Engineer: The target is a carrier domain-containing protein from Pseudomonas, possibly just one domain of it: MPTRADIDSVVNQSLAESIASQSSDLSVDDMSKVTIYGVDGLFDSLQLVTLMMRIEELIADKYDLSVSLTSDRAISRKVSPFQNPSTLVEFIMEEIPALEVS

The starting design is an 87-residue minibinder: SEEDSGPPSALEIALVENGDPMGARVFRRLVRLAARAVREGMSDEEFLRRAARIMEREGAPEEQARTLTELFMRRLARLRRKKAAAQ

Predicted complex (target, then binder):
Amino acid sequence: MPTRADIDSVVNQSLAESIASQSSDLSVDDMSKVTIYGVDGLFDSLQLVTLMMRIEELIADKYDLSVSLTSDRAISRKVSPFQNPSTLVEFIMEEIPALEVS
Amino acid sequence: SEEDSGPPSALEIALVENGDPMGARVFRRLVRLAARAVREGMSDEEFLRRAARIMEREGAPEEQARTLTELFMRRLARLRRKKAAAQ
Repeated sequence: MPTRADIDSVVNQSLAESIASQSSDLSVDDMSKVTIYGVDGLFDSLQLVTLMMRIEELIADKYDLSVSLTSDRAISRKVSPFQNPSTLVEFIMEEIPALEVS
Repeated sequence: SEEDSGPPSALEIALVENGDPMGARVFRRLVRLAARAVREGMSDEEFLRRAARIMEREGAPEEQARTLTELFMRRLARLRRKKAAAQ
């Protein structure tokens, strides 16, 4: 089962790949401090969807897990889980069923 | 629509927050297309053609459209393998 550190690595890898595929004039000094989506976010709506799909595929490939980042209807959050890497990692950890057992 | 009776997903809420719902529309249409592709045995070529048309209609930049299409092709292959294993 993936750990939080594993998921953090997946998120950072996916962010780096997505940024590299965009424009070469995007520069990020510290991936942990980026705003992904929202005010001053690096990603528009289509890029966010694409990022979520990248992460889902990477988790499926590495861990044989089906995590739904794009269809979760449990929405009572005041802060978007897609705002920054740490909130996104927390959201992904909540979507992994086996973590509720530990 | 009448079939969309549930609350919006966390992703849908985030996508609308910046006033740019194109990603939500593209994703929803591609999800429906992928479900249809699995159900009806649509070829990879037909899926690619229809996916490209969806993204073109929404004005998706060509590079982003190519990347998202590749990701959906991987998702489609995975869904098809799951269906075959479950028979």

Where does it sit?

Analyst: Against a helical stretch of the target running from Ser45 through hydrophobic Leu46, Val49 and Met53 to acidic Glu56 and Glu57, and against loops carrying Tyr37, Asp72 and Phe82. All structures and outcomes here are computed rather than measured. Each step compares replacements in the binder with the baseline, the best design so far.

Engineer: Describe how p.Asn18Ser + p.Leu71Asp binds compared with the start.

Analyst: Far more weakly, by prediction. Binder Asn18 originally touches target Tyr37, and Leu71 lies against target Thr50, Met53 and Arg54. The variant has no reliable placement. A short, charged aspartate may cover that patch poorly, but either replacement could be responsible.

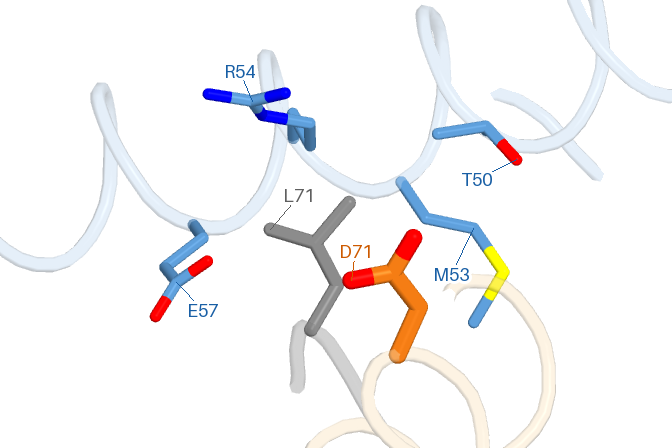
Position 71 is shown for p.Leu71Asp, with the old side chain gray, the new one orange, and target Thr50, Met53, Arg54 and Glu57 blue. Only one of the repeated predictions is pictured each time, with dashes for its possible hydrogen bonds; the discussion ignores those that don't recur across predictions.

Engineer: What's the verdict on p.Leu71Met + p.Arg75Val?

Analyst: Unfavourable, with weaker predicted binding. Methionine keeps leucine's partners. Valine still touches target Met53 but loses arginine's salt bridge to target Glu56. These contacts don't establish which change matters.

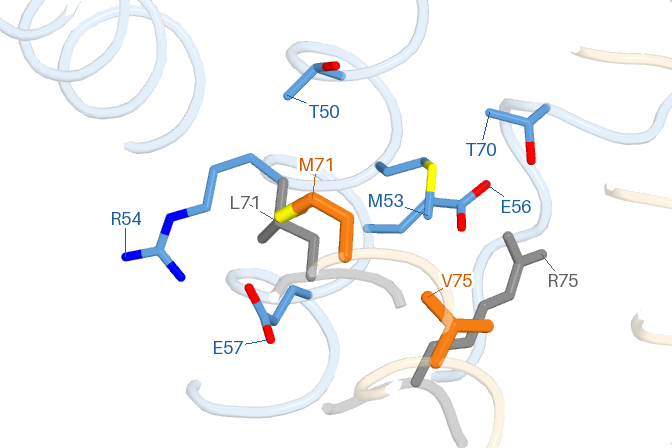
Both p.Leu71Met and p.Arg75Val appear beside target Thr50, Met53, Arg54 and Glu56.

Engineer: State whether p.Pro7Glu + p.Ala14Val is favourable or unfavourable.

Analyst: Neither; it looks neutral in the prediction. Binder position 7 loses a backbone hydrogen bond to target Arg73, while valine reaches target Tyr37 as well as Phe82. Loss and gain may cancel. The start remains the baseline.

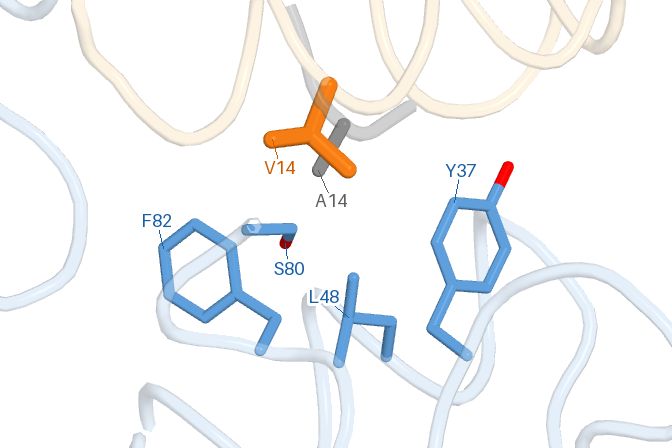
Target Tyr37, Leu48 and Phe82 are drawn around p.Ala14Val.

Engineer: Should I expect p.Ala10Ser + p.Lys82Arg to leave binding intact, or change it?

Analyst: Expect a change for the better, and both replacements carry forward. Binder Ser10 keeps a backbone hydrogen bond to target Asp72, adds another bond to it, and nestles against target Phe82 and Phe91. Binder Pro8 also gains a backbone bond to target Ala74. Binder position 82 only grazes target Ser66 either way, so serine's small hydroxyl is the likelier cause, though it isn't tested alone.

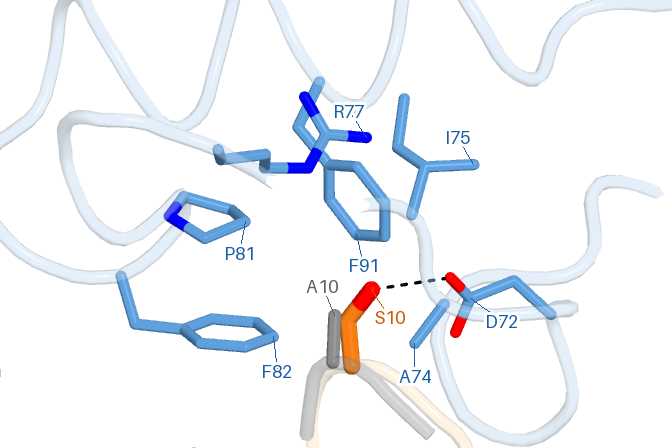
The view of p.Ala10Ser includes target Asp72, Ala74, Phe82 and Phe91.

Engineer: Rate p.Phe27Tyr + p.Arg74Asn as a modification.

Analyst: Neutral, most likely, for predicted binding, so neither is kept. Tyrosine adds a hydrogen bond to target Thr70 and contact with target Met53. Asparagine trades a salt bridge to target Glu57 for a hydrogen bond, perhaps offsetting that gain.

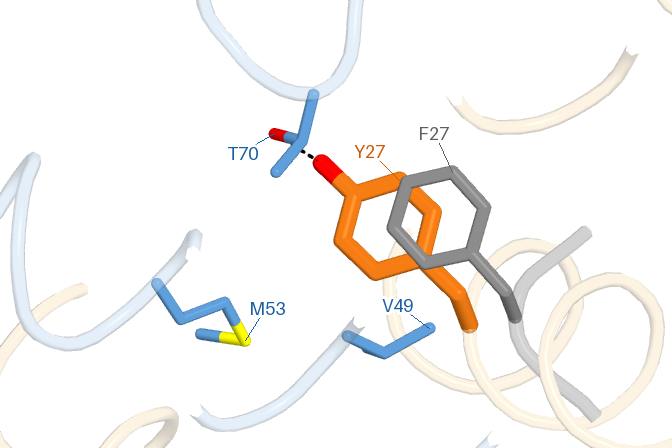
Here p.Phe27Tyr appears with target Val49, Met53 and Thr70.

Engineer: Judge p.Ser10Ala + p.Leu71Glu: does binding drop?

Analyst: No, predicted binding holds about steady, and the baseline stays. Alanine gives up the hydrogen bonds to target Asp72. Glutamate still lies along target Thr50 and Met53 and forms a salt bridge with target Arg54, which may compensate. Being longer than aspartate, it may better combine packing with charge pairing.

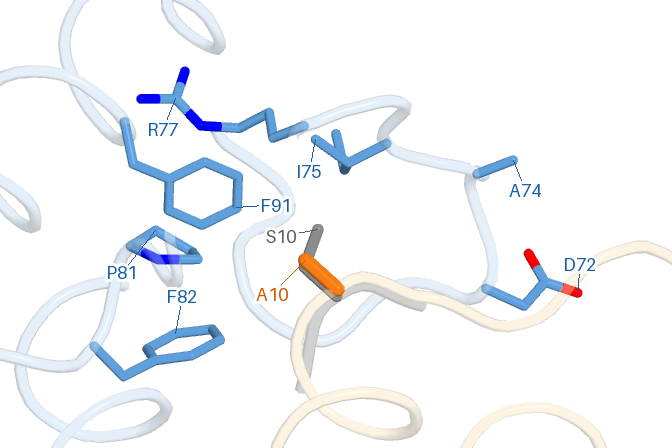
Target Asp72, Ile75, Phe82 and Phe91 frame p.Ser10Ala.

Engineer: How does p.Phe27Ser + p.Arg75Leu bind compared with the baseline?

Analyst: More tightly, as modelled, and it becomes the baseline. Serine keeps contact with target Val49 but leaves Thr70. Binder position 75 swaps a hydrogen bond to target Thr70 for contact with Met53, and binder Leu11 gains target Met52. Leucine plausibly suits the nonpolar methionine, but the credit belongs to the pair.

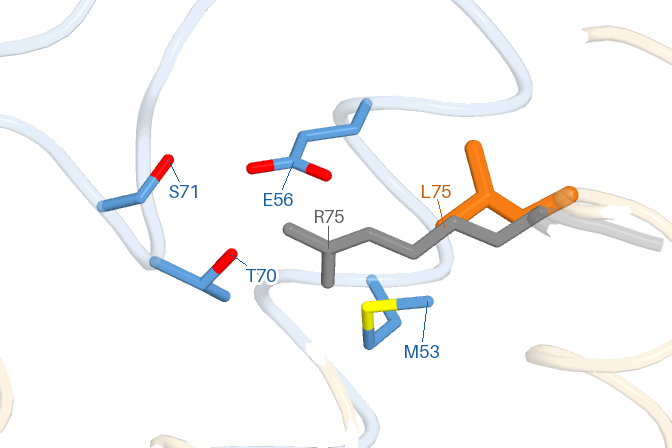
This close-up shows p.Arg75Leu with target Met53, Glu56 and Thr70.

Engineer: What's the verdict on p.Val26Thr + p.Arg74Lys?

Analyst: Unfavourable, with much weaker predicted binding. In the baseline, Val26 rests on target Leu46 and Arg74 pairs with target Glu57. The variant can't be placed with confidence. A hydroxyl beside leucine or lysine's shorter reach might be the cost.

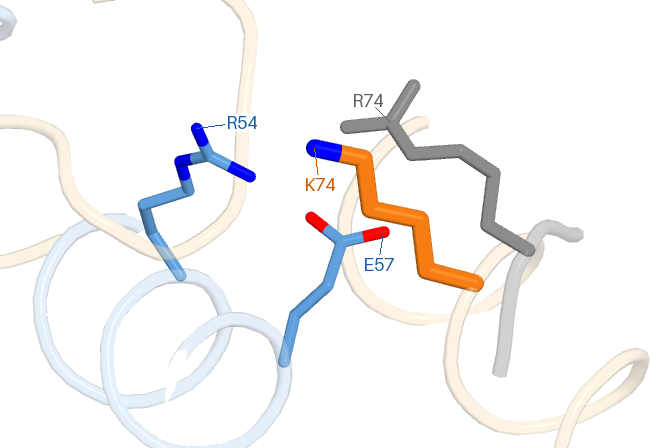
Laid onto the earlier pose, p.Arg74Lys appears with target Arg54 and Glu57.

Engineer: Is p.Met22Ser + p.Pro61Met favourable or unfavourable?

Analyst: Strongly unfavourable, in the prediction. Binder Met22 leans on target Leu46, which the binder's loop residue Pro61 only brushes. No dependable complex emerges afterwards. Serine may uncover that leucine, or losing proline may loosen the loop.

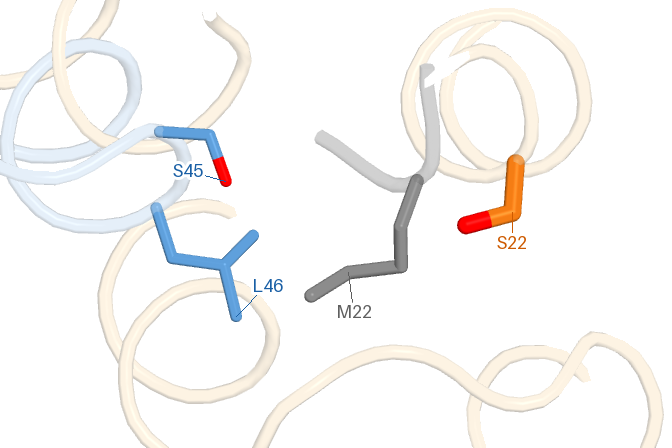
Target Ser45 and Leu46 are shown with p.Met22Ser, overlaid on the earlier pose.

Engineer: Should I expect p.Leu15Tyr to leave binding intact?

Analyst: Expect a large change for the worse. Leu15, in the binder's first helix, fits against target Tyr37 and Ser45, and tyrosine leaves the docking uncertain. Its ring is probably too bulky for that space.

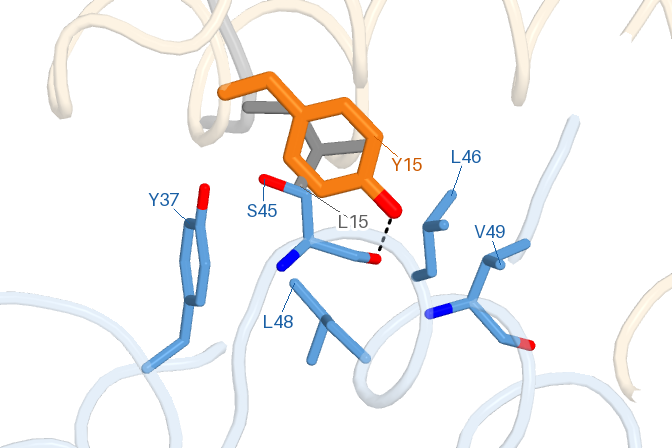
Around p.Leu15Tyr are target Tyr37, Ser45, Leu48 and Val49.

Engineer: Rate p.Leu71Lys.

Analyst: Harmful to predicted binding, most likely. Lysine retains target Met53 and Arg54 but loses Thr50. It also brings a positive charge near that arginine, which may explain why it fares worse than the variant carrying glutamate here.

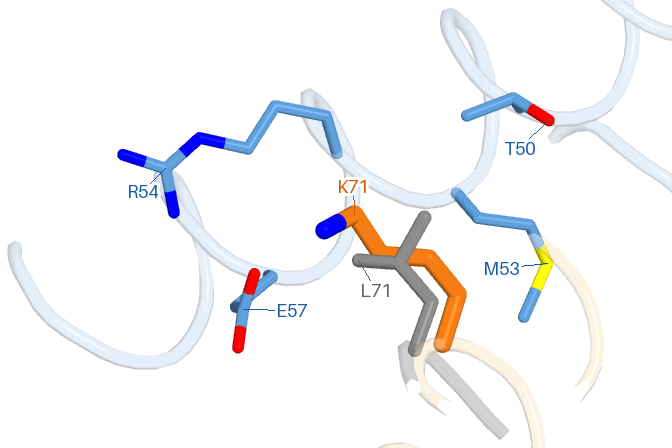
The view of p.Leu71Lys includes target Thr50, Met53 and Arg54.

Engineer: Judge p.Leu68Phe + p.Arg74Lys: does binding drop?

Analyst: Yes, computed binding drops. Binder position 68 shifts from target Val49 and Thr50 to Leu46, while lysine loses the salt bridge to target Glu57 and finds no lasting partner. Both variants with this lysine suffer, but neither isolates it.

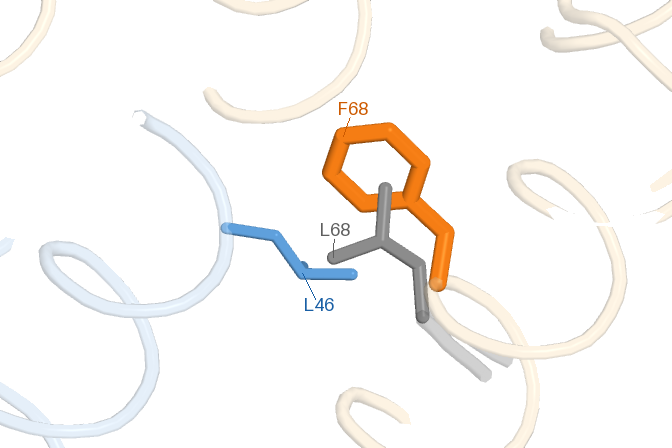
Target Leu46 appears beside p.Leu68Phe, with the old binder laid onto the new pose.

Engineer: Describe how p.Gly23Leu binds compared with the baseline.

Analyst: More tightly, by prediction, and it carries forward. Glycine, in the binder's second helix, hardly reaches target Ser45, Leu46 and Val49; leucine presses against all of them, probably filling a largely hydrophobic gap. Binder Thr67 and Leu68 also gain contact with target Leu46, while binder Met22 loses it.

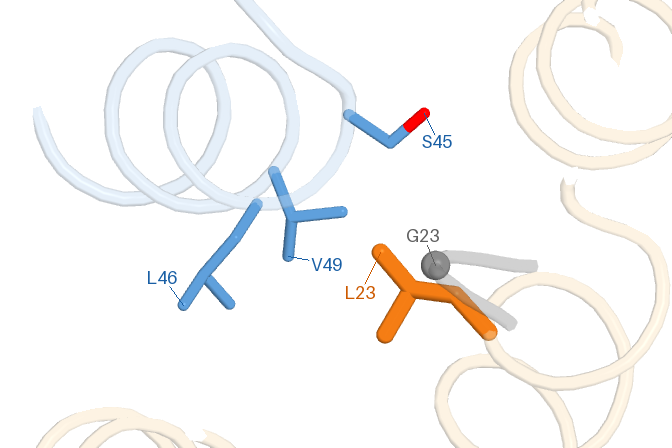
Target Ser45, Leu46 and Val49 are drawn around p.Gly23Leu.

Engineer: What's the verdict on p.Ser10His + p.Leu23His?

Analyst: Unfavourable, with far weaker predicted binding. It replaces both the serine bonded to target Asp72 and the leucine covering target Leu46 and Val49, and no trustworthy arrangement results. Histidine may be too large for the first site or too polar for the second.

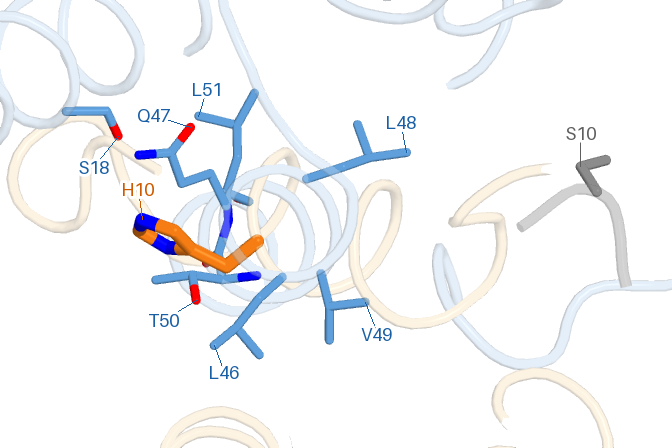
Overlaid on the earlier pose, p.Ser10His is shown with target Leu46, Gln47, Leu48 and Val49.

Engineer: State whether p.Arg78Val is favourable or unfavourable.

Analyst: Very unfavourable, as modelled. Arg78, in the binder's fourth helix, lies across target Glu56 and Glu57, forming a salt bridge with the former. With valine the placement is unreliable, plausibly because it has neither the charge nor the length for that acidic patch.

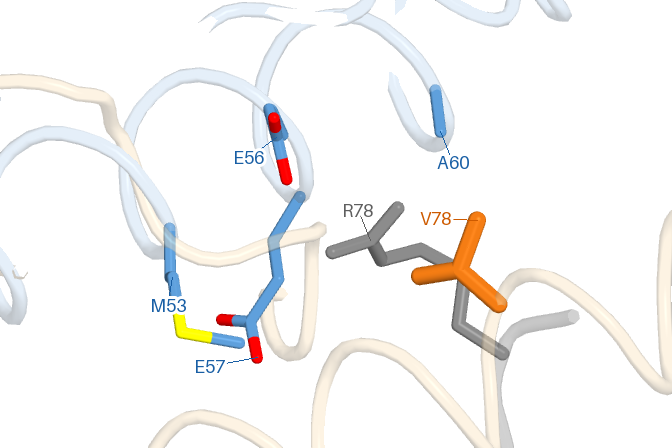
Target Met53, Glu56, Glu57 and Ala60 accompany p.Arg78Val, laid onto the earlier pose.

Engineer: Should I expect p.Arg82Asn to leave binding intact, or change it?

Analyst: Expect it to change, much for the worse. In this baseline, binder Arg82 forms a salt bridge with target Asp64 and touches target Ser66. The variant has no convincing fit, and short, neutral asparagine presumably cannot replace that charge pair.

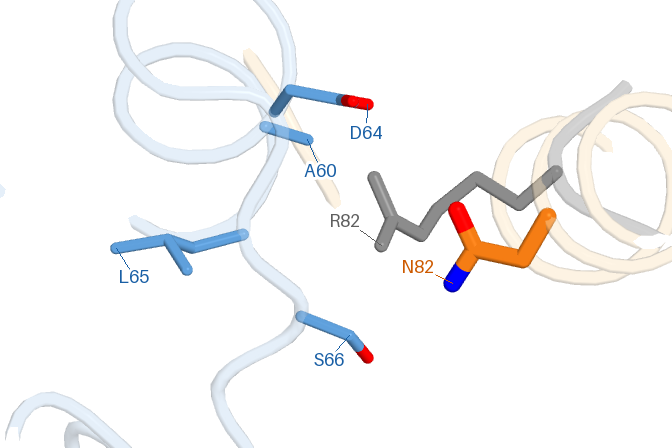
Set on the earlier pose, p.Arg82Asn appears with target Asp64 and Ser66.

Engineer: Rate p.Thr67Val.

Analyst: Most likely very harmful, going by the prediction. Binder Thr67 touches target Leu46, and the variant's position on the target is unresolved. Valine is similar in size and should suit a leucine neighbour, so the contacts don't explain this.

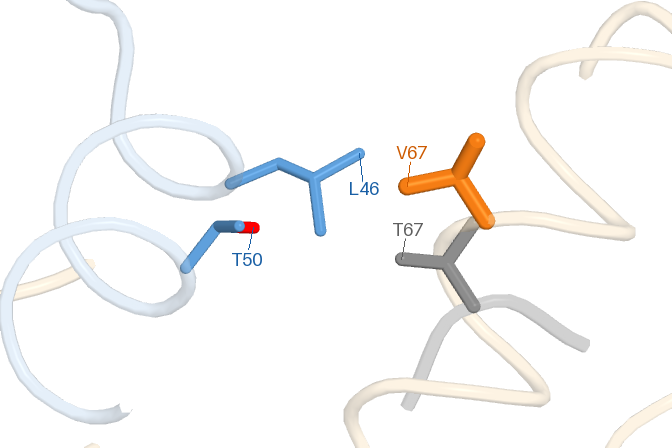
This close-up shows p.Thr67Val with target Leu46 and Thr50.

Engineer: Judge p.Gln64Gly + p.Arg82Met: does binding drop?

Analyst: Yes, predicted binding drops sharply. Binder Gln64 meets target Leu46 and binder Arg82 pairs with target Asp64 beforehand; afterwards no firm docking remains. This fits a need for charge at position 82, although glycine could also destabilize the helix.

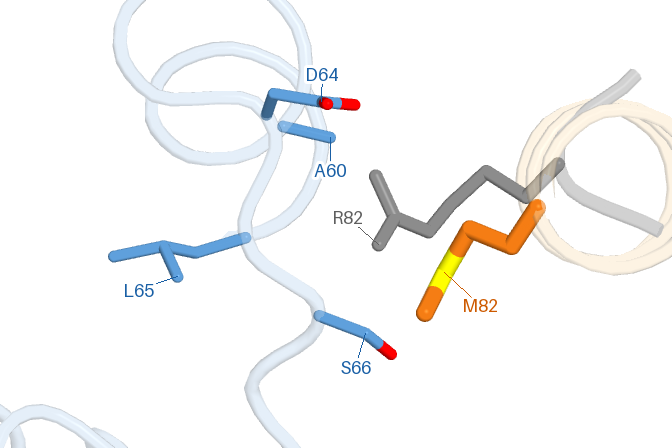
Target Ala60, Asp64 and Ser66 are shown with p.Arg82Met, overlaid on the earlier pose.

Engineer: How does p.Gln64Glu + p.Leu75Arg bind compared with the baseline?

Analyst: About as the baseline does, by prediction, so neither is kept. Glutamate preserves contact with target Leu46. Arginine keeps target Met53 and bonds to target Glu56 and Thr70, while binder Arg78 stops resting against that glutamate. The arginines may compete, leaving little net gain.

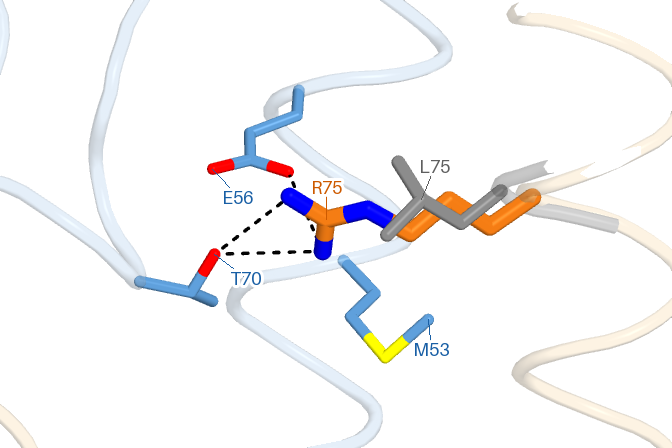
Around p.Leu75Arg are target Met53, Glu56 and Thr70.

Engineer: Which design ranks best overall?

Analyst: The one carrying p.Ala10Ser + p.Gly23Leu + p.Phe27Ser + p.Arg75Leu + p.Lys82Arg. It is predicted to bind far better than the start, with a confidently modelled interface: SEEDSGPPSSLEIALVENGDPMLARVSRRLVRLAARAVREGMSDEEFLRRAARIMEREGAPEEQARTLTELFMRLLARLRRRKAAAQ

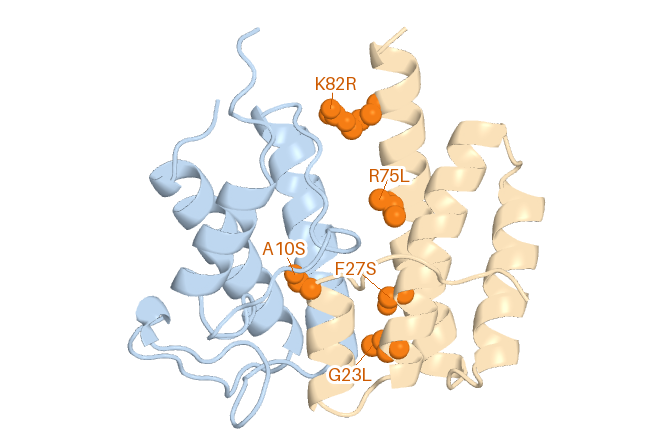
The whole complex shows the target in pale blue and the binder in pale orange, with side chains that differ from the start as orange spheres.

Engineer: What does this target want from a binder?

Analyst: The predictions favour a hydrophobic centre with polar anchors on either side. Centrally, binder Leu23 covers target Ser45, Leu46 and Val49, the only gain traced to a single replacement. Binder Leu15 fits against target Tyr37, and binder Leu71 and Leu75 cover target Met53, though paired replacements tolerate glutamate at 71 and arginine at 75. On one side, they favour a small residue at binder position 10, such as serine bonding to target Asp72. On the other, they favour long, positive side chains: binder Arg78 and Arg82 for target Glu56 and Asp64, and probably Arg74 for target Glu57.

They disfavour tyrosine at binder position 15, valine at 67, lysine at 71, and short, neutral residues at 78 or 82. Less certainly, since the evidence comes from pairs, they discourage polar replacements at binder positions 22, 23 and 26, around target Leu46.